Client: A phenylalanine near the target's C terminus sits among side chains from two binder helices. The target is a DUF4031 domain-containing protein from Stenotrophomonas maltophilia, and the design is a 90-residue minibinder.

Target: MTVYVDQLQNLGLRMSSRPVLSSRLFSDSTDLAELHALAARLGLRREWFRRCPRVPHYVVTENKRRQALLAGALEVDEARALALWRVRRGLVVEVAERAFEQ

Starting binder: SLSRLSKKEAKREAKAIVKRFLEVEDEDQFLPGIVRMARSLGRLAERTGLKREIKRIVVASVDELMDAESEDEEEDVMQGLVARVEALID

Folding the sequences together gives this model.
Amino acid sequence: MTVYVDQLQNLGLRMSSRPVLSSRLFSDSTDLAELHALAARLGLRREWFRRCPRVPHYVVTENKRRQALLAGALEVDEARALALWRVRRGLVVEVAERAFEQ
Amino acid sequence: SLSRLSKKEAKREAKAIVKRFLEVEDEDQFLPGIVRMARSLGRLAERTGLKREIKRIVVASVDELMDAESEDEEEDVMQGLVARVEALID
Repeated sequence: MTVYVDQLQNLGLRMSSRPVLSSRLFSDSTDLAELHALAARLGLRREWFRRCPRVPHYVVTENKRRQALLAGALEVDEARALALWRVRRGLVVEVAERAFEQ
Repeated sequence: SLSRLSKKEAKREAKAIVKRFLEVEDEDQFLPGIVRMARSLGRLAERTGLKREIKRIVVASVDELMDAESEDEEEDVMQGLVARVEALID
């Protein structure tokens, strides 16, 4: 599984005018097919996908986060999440460099 | 090479390549968009004789792009790429 959830945190999500803790559902792959497939299984709509180049992700509430873990997503703390994002960033840069040379 | 493109034509082409990247609205096309942009800039760079120098600008700009948190920041990074390439051609 290349899909992860980080910790519940304040990502700015509000429901009924109340702040709600949420997590990022994200991938360490440059191919996001598994991320999107899992998100669809959780009932997340594709238009909720955040393109954020640093961390392409879906925002999930506690209930959806729990469902993601039951479906096989991997739980990560902040240090692990940052490491995964840094590795993926390097992979994207390598892809761009290779494309430039071709 | 620059012998085949005027400086003005090379700058215009660099702007056009970046504009096409920024016009992609499909969220799943971000990485393919980067690939197409990088490939097009590589072909342009060959025609300028500045491929090594332009490569450094492109690689650095893509790395910076991976820090962007909004479409406005993405646009700022890419306009910076254009400005640096234009300065190099001059």

Consultant: That is target Phe100, surrounded by binder helices 2 and 3. These also cover target Val92, Val93 and Ala96, while the target loop carrying Arg51 and Pro53 offers a second patch. All structures and outcomes here are computed predictions, with no binding measured.

Client: Would the L31F+D67N variant bind more weakly than the start, or more strongly?

Consultant: More strongly, the predictions say, so it becomes the current lead. In helix 2, Phe31 keeps leucine's contacts with target Thr30 and Val92 and adds Val95. In helix 3, Asn67 gives up a salt bridge to target Arg89. The larger ring may cover the hydrophobic surface better, but neither substitution is tested alone.

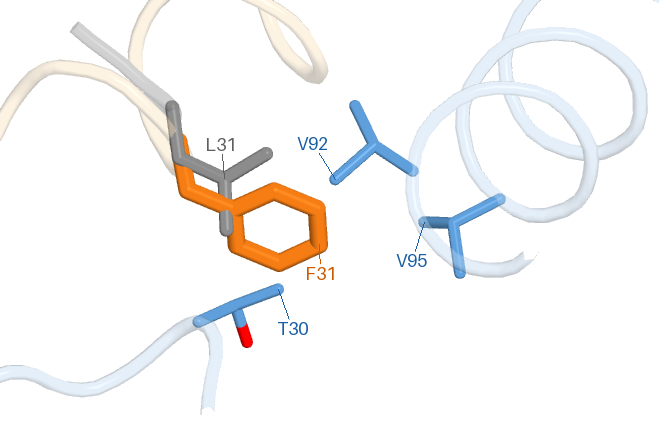
L31F beside target Thr30, Val92 and Val95, with the old side chain gray, the new one orange and target residues blue. Throughout, dashed lines are the polar contacts of just the one model drawn; only those that persist from model to model count as bonds in the text.

Client: Is binding better after E27S+A38R, or not?

Consultant: It's predicted to be far worse, with no reliable bound arrangement. In the current lead, loop residue Glu27 pairs with target Arg51, and Ala38 in helix 2 rests against target Ala96. Arginine may be too bulky there, though either substitution could contribute.

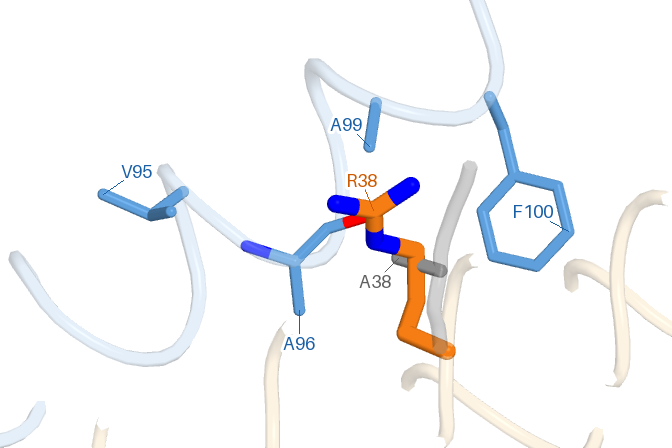
A38R with target Val95, Ala96, Ala99 and Phe100.

Client: I only have budget for variants that improve binding. Does F30W+R39N qualify?

Consultant: It doesn't; predicted binding is flat. In helix 2, Trp30 touches target Pro53 as phenylalanine does. Asn39 stays against target Ala99 and adds hydrogen bonds to the backbone there and at Gln102, without evident benefit.

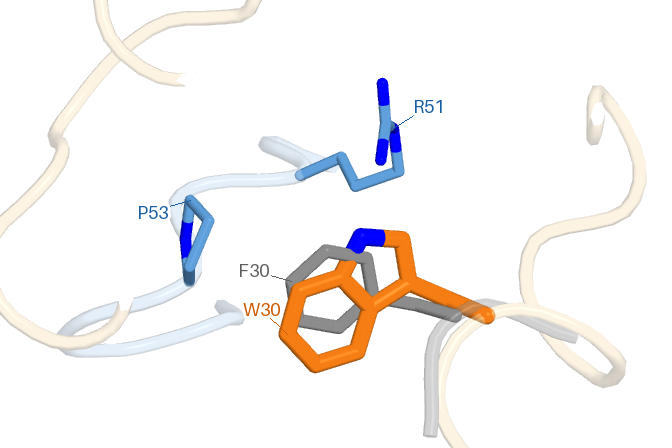
F30W with target Arg51 and Pro53.

Client: Would A38F+V58Q bind more weakly than the current lead, or more strongly?

Consultant: Far more weakly, by prediction. Binder Phe38 still meets target Ala96, and Gln58 in helix 3 still meets Phe100. However, binder Val62 leaves Ala96, and Lys55 loses its salt bridge to target Glu97. Crowding at 38 or a polar amide against the target's ring could be responsible.

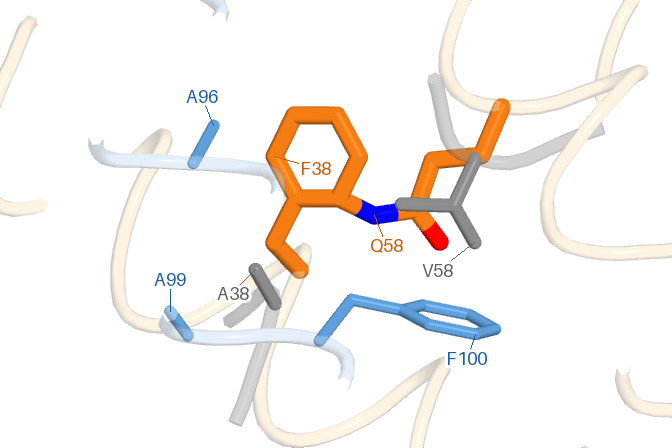
A38F+V58Q with target Ala96, Ala99 and Phe100.

Client: Is binding better after L41N+E74R?

Consultant: No, it's modelled as far worse, and no convincing complex emerges. The variant removes both Leu41's hydrophobic contact from helix 2 to target Phe100 and Glu74's salt bridge from helix 4 to target Arg51. Facing arginines would plausibly repel, but the two effects can't be separated.

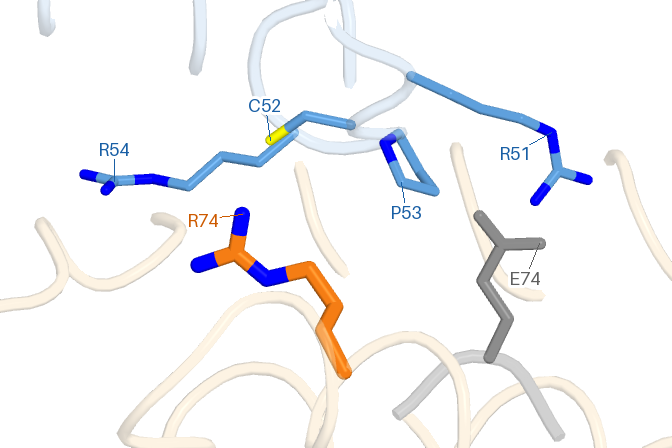
E74R, laid onto the current lead's pose, with target Arg51, Cys52, Pro53 and Arg54.

Client: Does V58T+L65K qualify for my budget?

Consultant: It doesn't; computed binding is level. Binder Thr58, shaped much like valine, keeps the contact with target Phe100. Position 65 in helix 3 only grazes target Pro53 with either side chain, which may explain its tolerance.

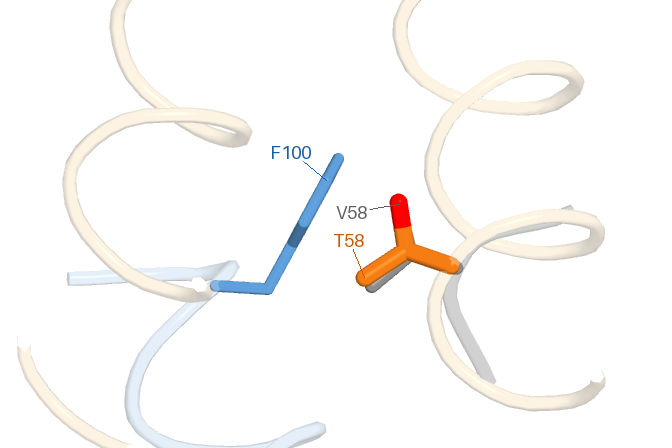
V58T with target Phe100.

Client: Would D28N+A68G bind more weakly, or more strongly?

Consultant: Probably neither; the predictions are roughly equal. Both sit in binder loops. Asn28 keeps the hydrogen bond to target His36 but loses the salt bridge to Arg46, which binder Glu27 picks up. Gly68 loses contact with target Pro53 yet keeps its backbone hydrogen bond to Arg54, which needs no side chain.

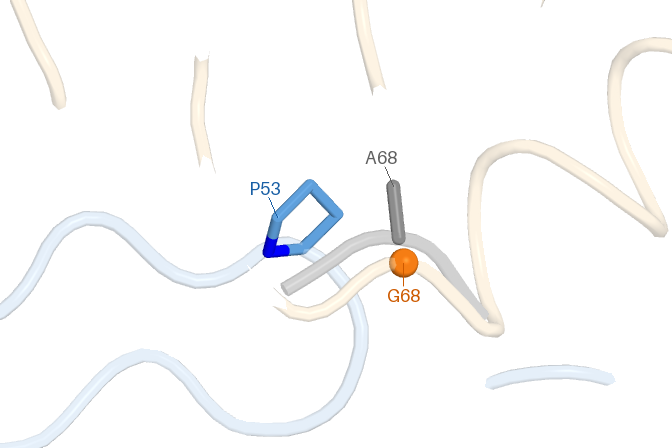
A68G with target Pro53.

Client: Is binding better after D26H+R39E, or not?

Consultant: Not better; it's predicted to be unchanged. Binder loop position 26 loses its salt bridge to target Arg46, and Glu39 lies against target Ala99 as arginine does. Neither original charge appears essential.

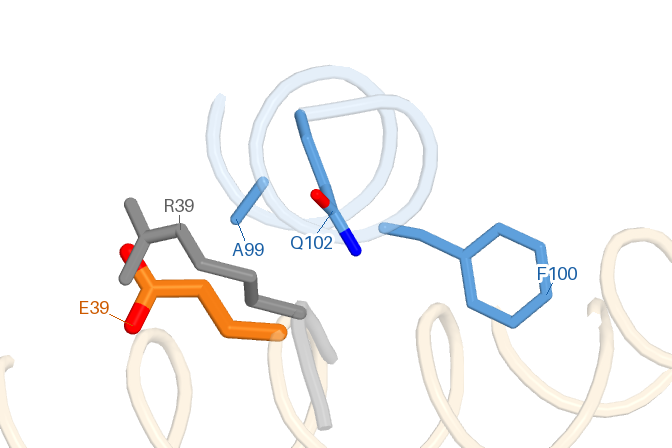
R39E with target Ala99, Phe100 and Gln102.

Client: Does G42R+V59I earn a place in the budget?

Consultant: No; expected binding is flat. In helix 2, Arg42 lies against target Phe100, which glycine hardly reaches, and hydrogen-bonds to the Gln102 backbone. Binder Leu41 loses its Phe100 contact, perhaps offsetting that. In helix 3, Ile59 meets target Glu97 as valine does.

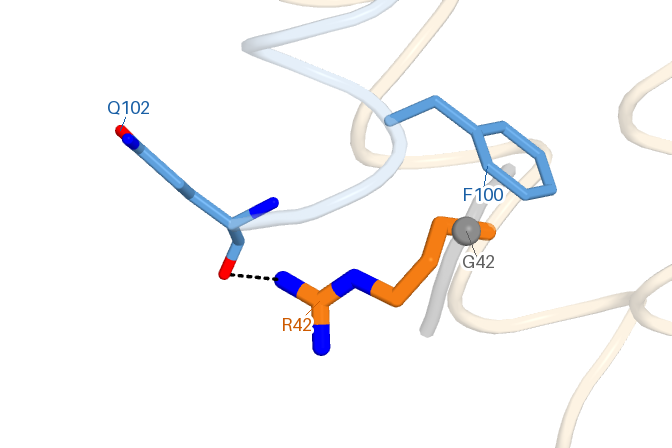
G42R with target Phe100 and Gln102.

Client: Would V35F+E71Y weaken binding, or strengthen it?

Consultant: Probably neither, as modelled. In helix 2, Phe35 turns valine's glancing contact into packing against target Val92, Val95 and Ala96, while binder Phe31 trades Thr30 and Val95 for Leu32 and Pro53. In helix 4, Tyr71 replaces a salt bridge to target Arg51 with packing. These exchanges may cancel.

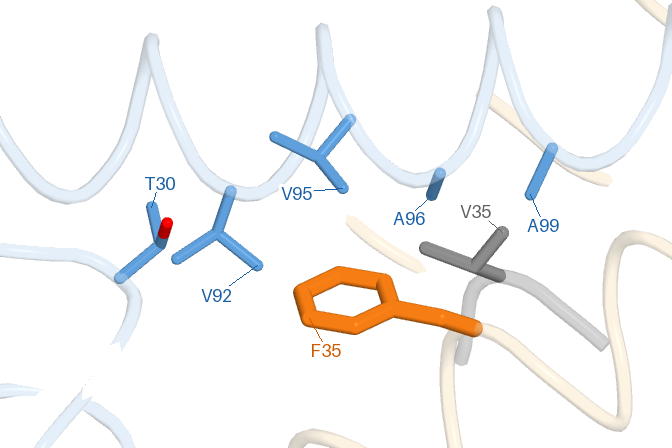
V35F with target Thr30, Val92, Val95, Ala96 and Ala99.

Client: Is binding better after D26Q+E27N, or not?

Consultant: Better, yes, in the predictions, and this becomes the current lead. The binder loop loses its salt bridges to target Arg46 and Arg51, though Asn27 still touches Phe49. Binder Phe31 leaves target Val95 and gains Leu32, Pro56 and Arg88. A less acidic loop may let that ring settle differently.

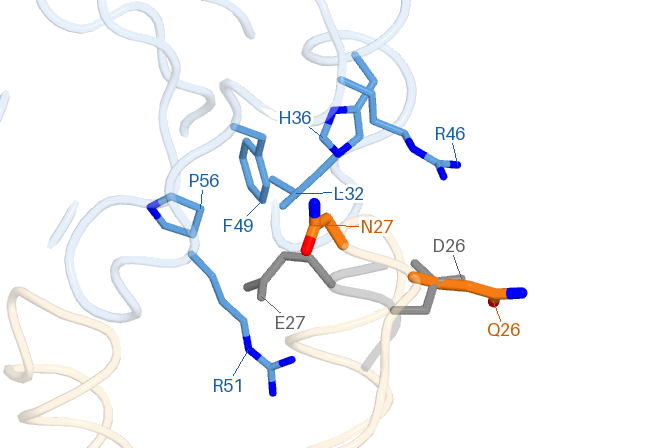
D26Q+E27N with target Leu32, His36, Arg46, Phe49, Arg51 and Pro56.

Client: Does A38I+K55R qualify as an improvement?

Consultant: It doesn't; predicted binding falls steeply. Binder Ile38 reaches beyond target Ala96 to Ala99 and Phe100, but Phe31 loses its three new contacts. In helix 3, Arg55 keeps the salt bridge to target Glu101 and loses the one to Glu97. Bulk at 38 may shift the binder, although Arg55 could share the blame.

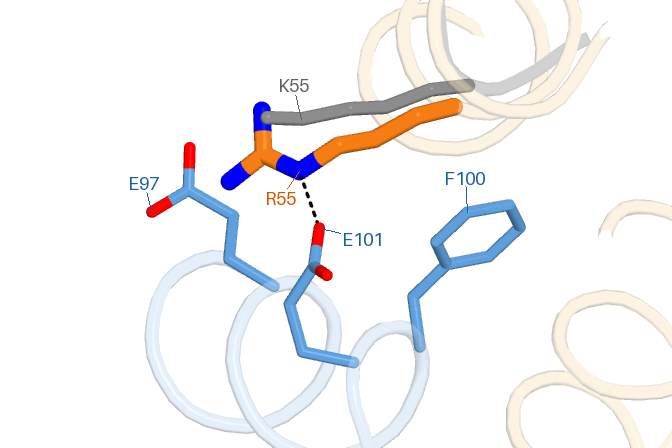
K55R with target Glu97, Phe100 and Glu101.

Client: Would K55M+M66I bind more weakly than the current lead, or more strongly?

Consultant: More weakly, the predictions suggest. Binder Met55 still touches target Phe100 and Glu101, but without a charge it cannot form lysine's salt bridges to Glu97 and Glu101. Ile66 in helix 3 retains methionine's contacts with target Arg89 and Val92, so the lost charge seems the likelier cause.

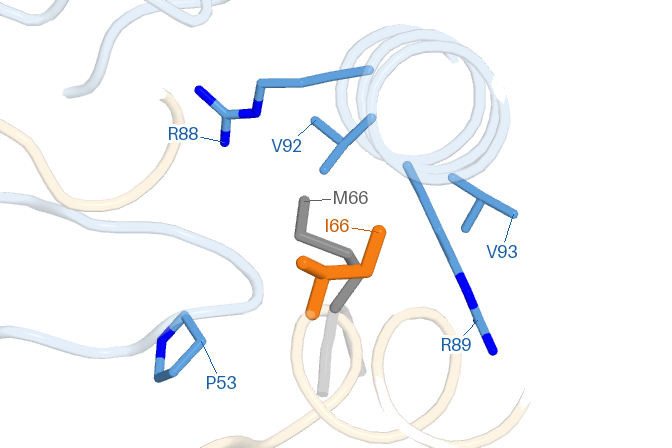
M66I with target Pro53, Arg88, Arg89, Val92 and Val93.

Client: Is binding better after F30I+V59I?

Consultant: Better, yes, as computed, making this the current lead. Binder Ile30 keeps the contacts with target Arg51 and Pro53, and Ile59 keeps Glu97. Nearby, binder Gln29 gains hydrogen bonds to target Asp31 and the Leu32 backbone, and Asp28 gains a backbone hydrogen bond with target His36. A smaller residue at 30 may let that loop settle closer. V59I brings no gain alongside G42R, which hints at Ile30 without isolating it.

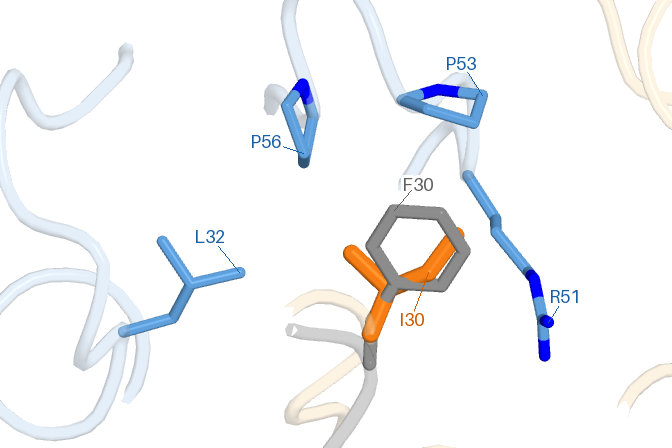
F30I with target Leu32, Arg51, Pro53 and Pro56.

Client: Is S70Q+E71T worth my budget?

Consultant: It isn't; modelled binding holds steady. Binder loop position 70 only brushes the target before and after. Thr71 loses glutamate's contact with target Arg51, which apparently matters little.

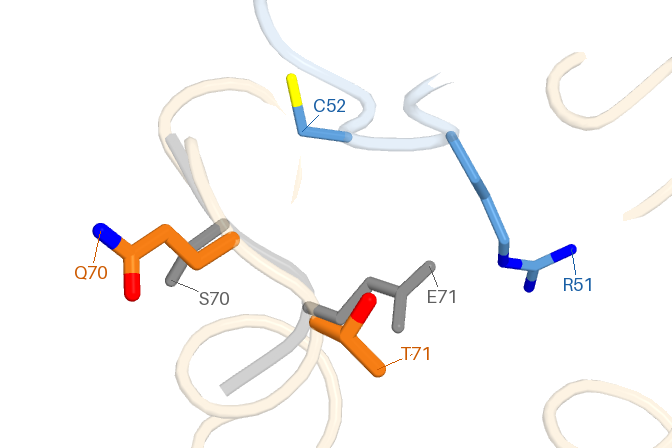
S70Q+E71T with target Arg51 and Cys52.

Client: Would L22M+M66V bind more weakly, or more strongly?

Consultant: Probably neither; it's predicted to match the current lead. Position 22 in helix 1 remains at the fringe of target Arg51. Binder Val66 still meets target Arg89 and Val92, so a smaller hydrophobic residue seems sufficient, even though binder Asp63 loses its salt bridge to Arg89.

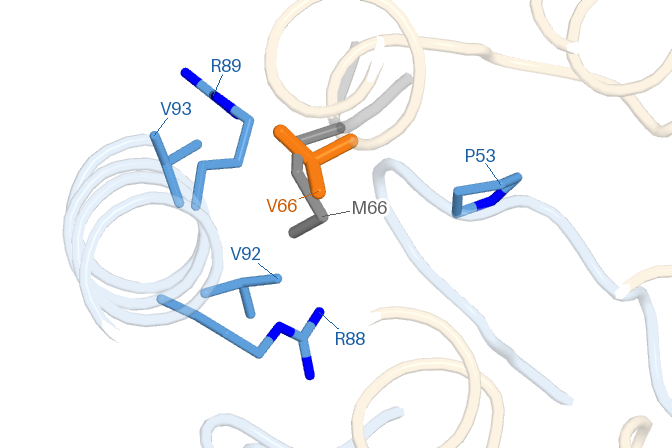
M66V with target Pro53, Arg88, Arg89, Val92 and Val93.

Client: Which design comes out best overall?

Consultant: The one carrying D26Q+E27N+F30I+L31F+V59I+D67N. It is predicted to bind far better than the start, with a confidently modelled interface.

Final binder: SLSRLSKKEAKREAKAIVKRFLEVEQNDQIFPGIVRMARSLGRLAERTGLKREIKRIVIASVDELMNAESEDEEEDVMQGLVARVEALID

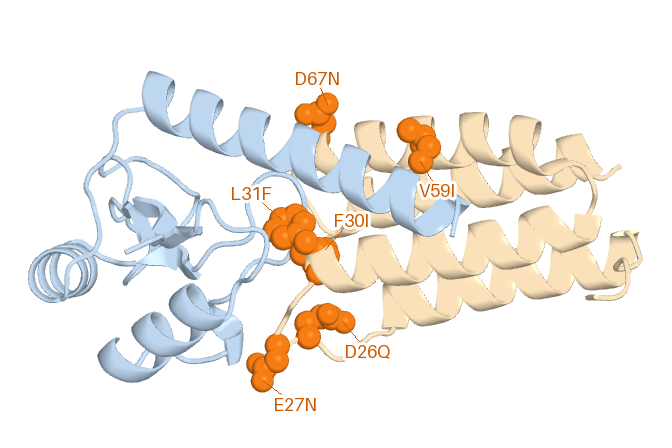
The final complex, with the target pale blue, the binder pale orange and side chains that differ from the start as orange spheres.

Client: So what does this target want from a binder?

Consultant: The predictions favor a close, mostly hydrophobic fit along the target's C-terminal helix. Binder Leu41, Ala45, Ile54 and Val58 surround target Phe100, Ala38 and Val62 meet Ala96, and Met66 covers Val92. Threonine is tolerated at 58, and valine at 66. Toward the target's loops, they favor aromatic Phe31 beside aliphatic Ile30, with neutral amides at binder positions 26 and 27, though each arrives in a paired substitution.

The binder charges that look worth keeping are Lys55, facing target Glu97 and Glu101, and Glu74, facing target Arg51. Added contacts at binder positions 35, 39 and 42 come with no predicted gain. The predictions argue against replacing Lys55, against combining a polar residue at 41 with a positive one at 74, and most consistently against enlarging Ala38: every variant that does so fares far worse, although each also carries a second substitution.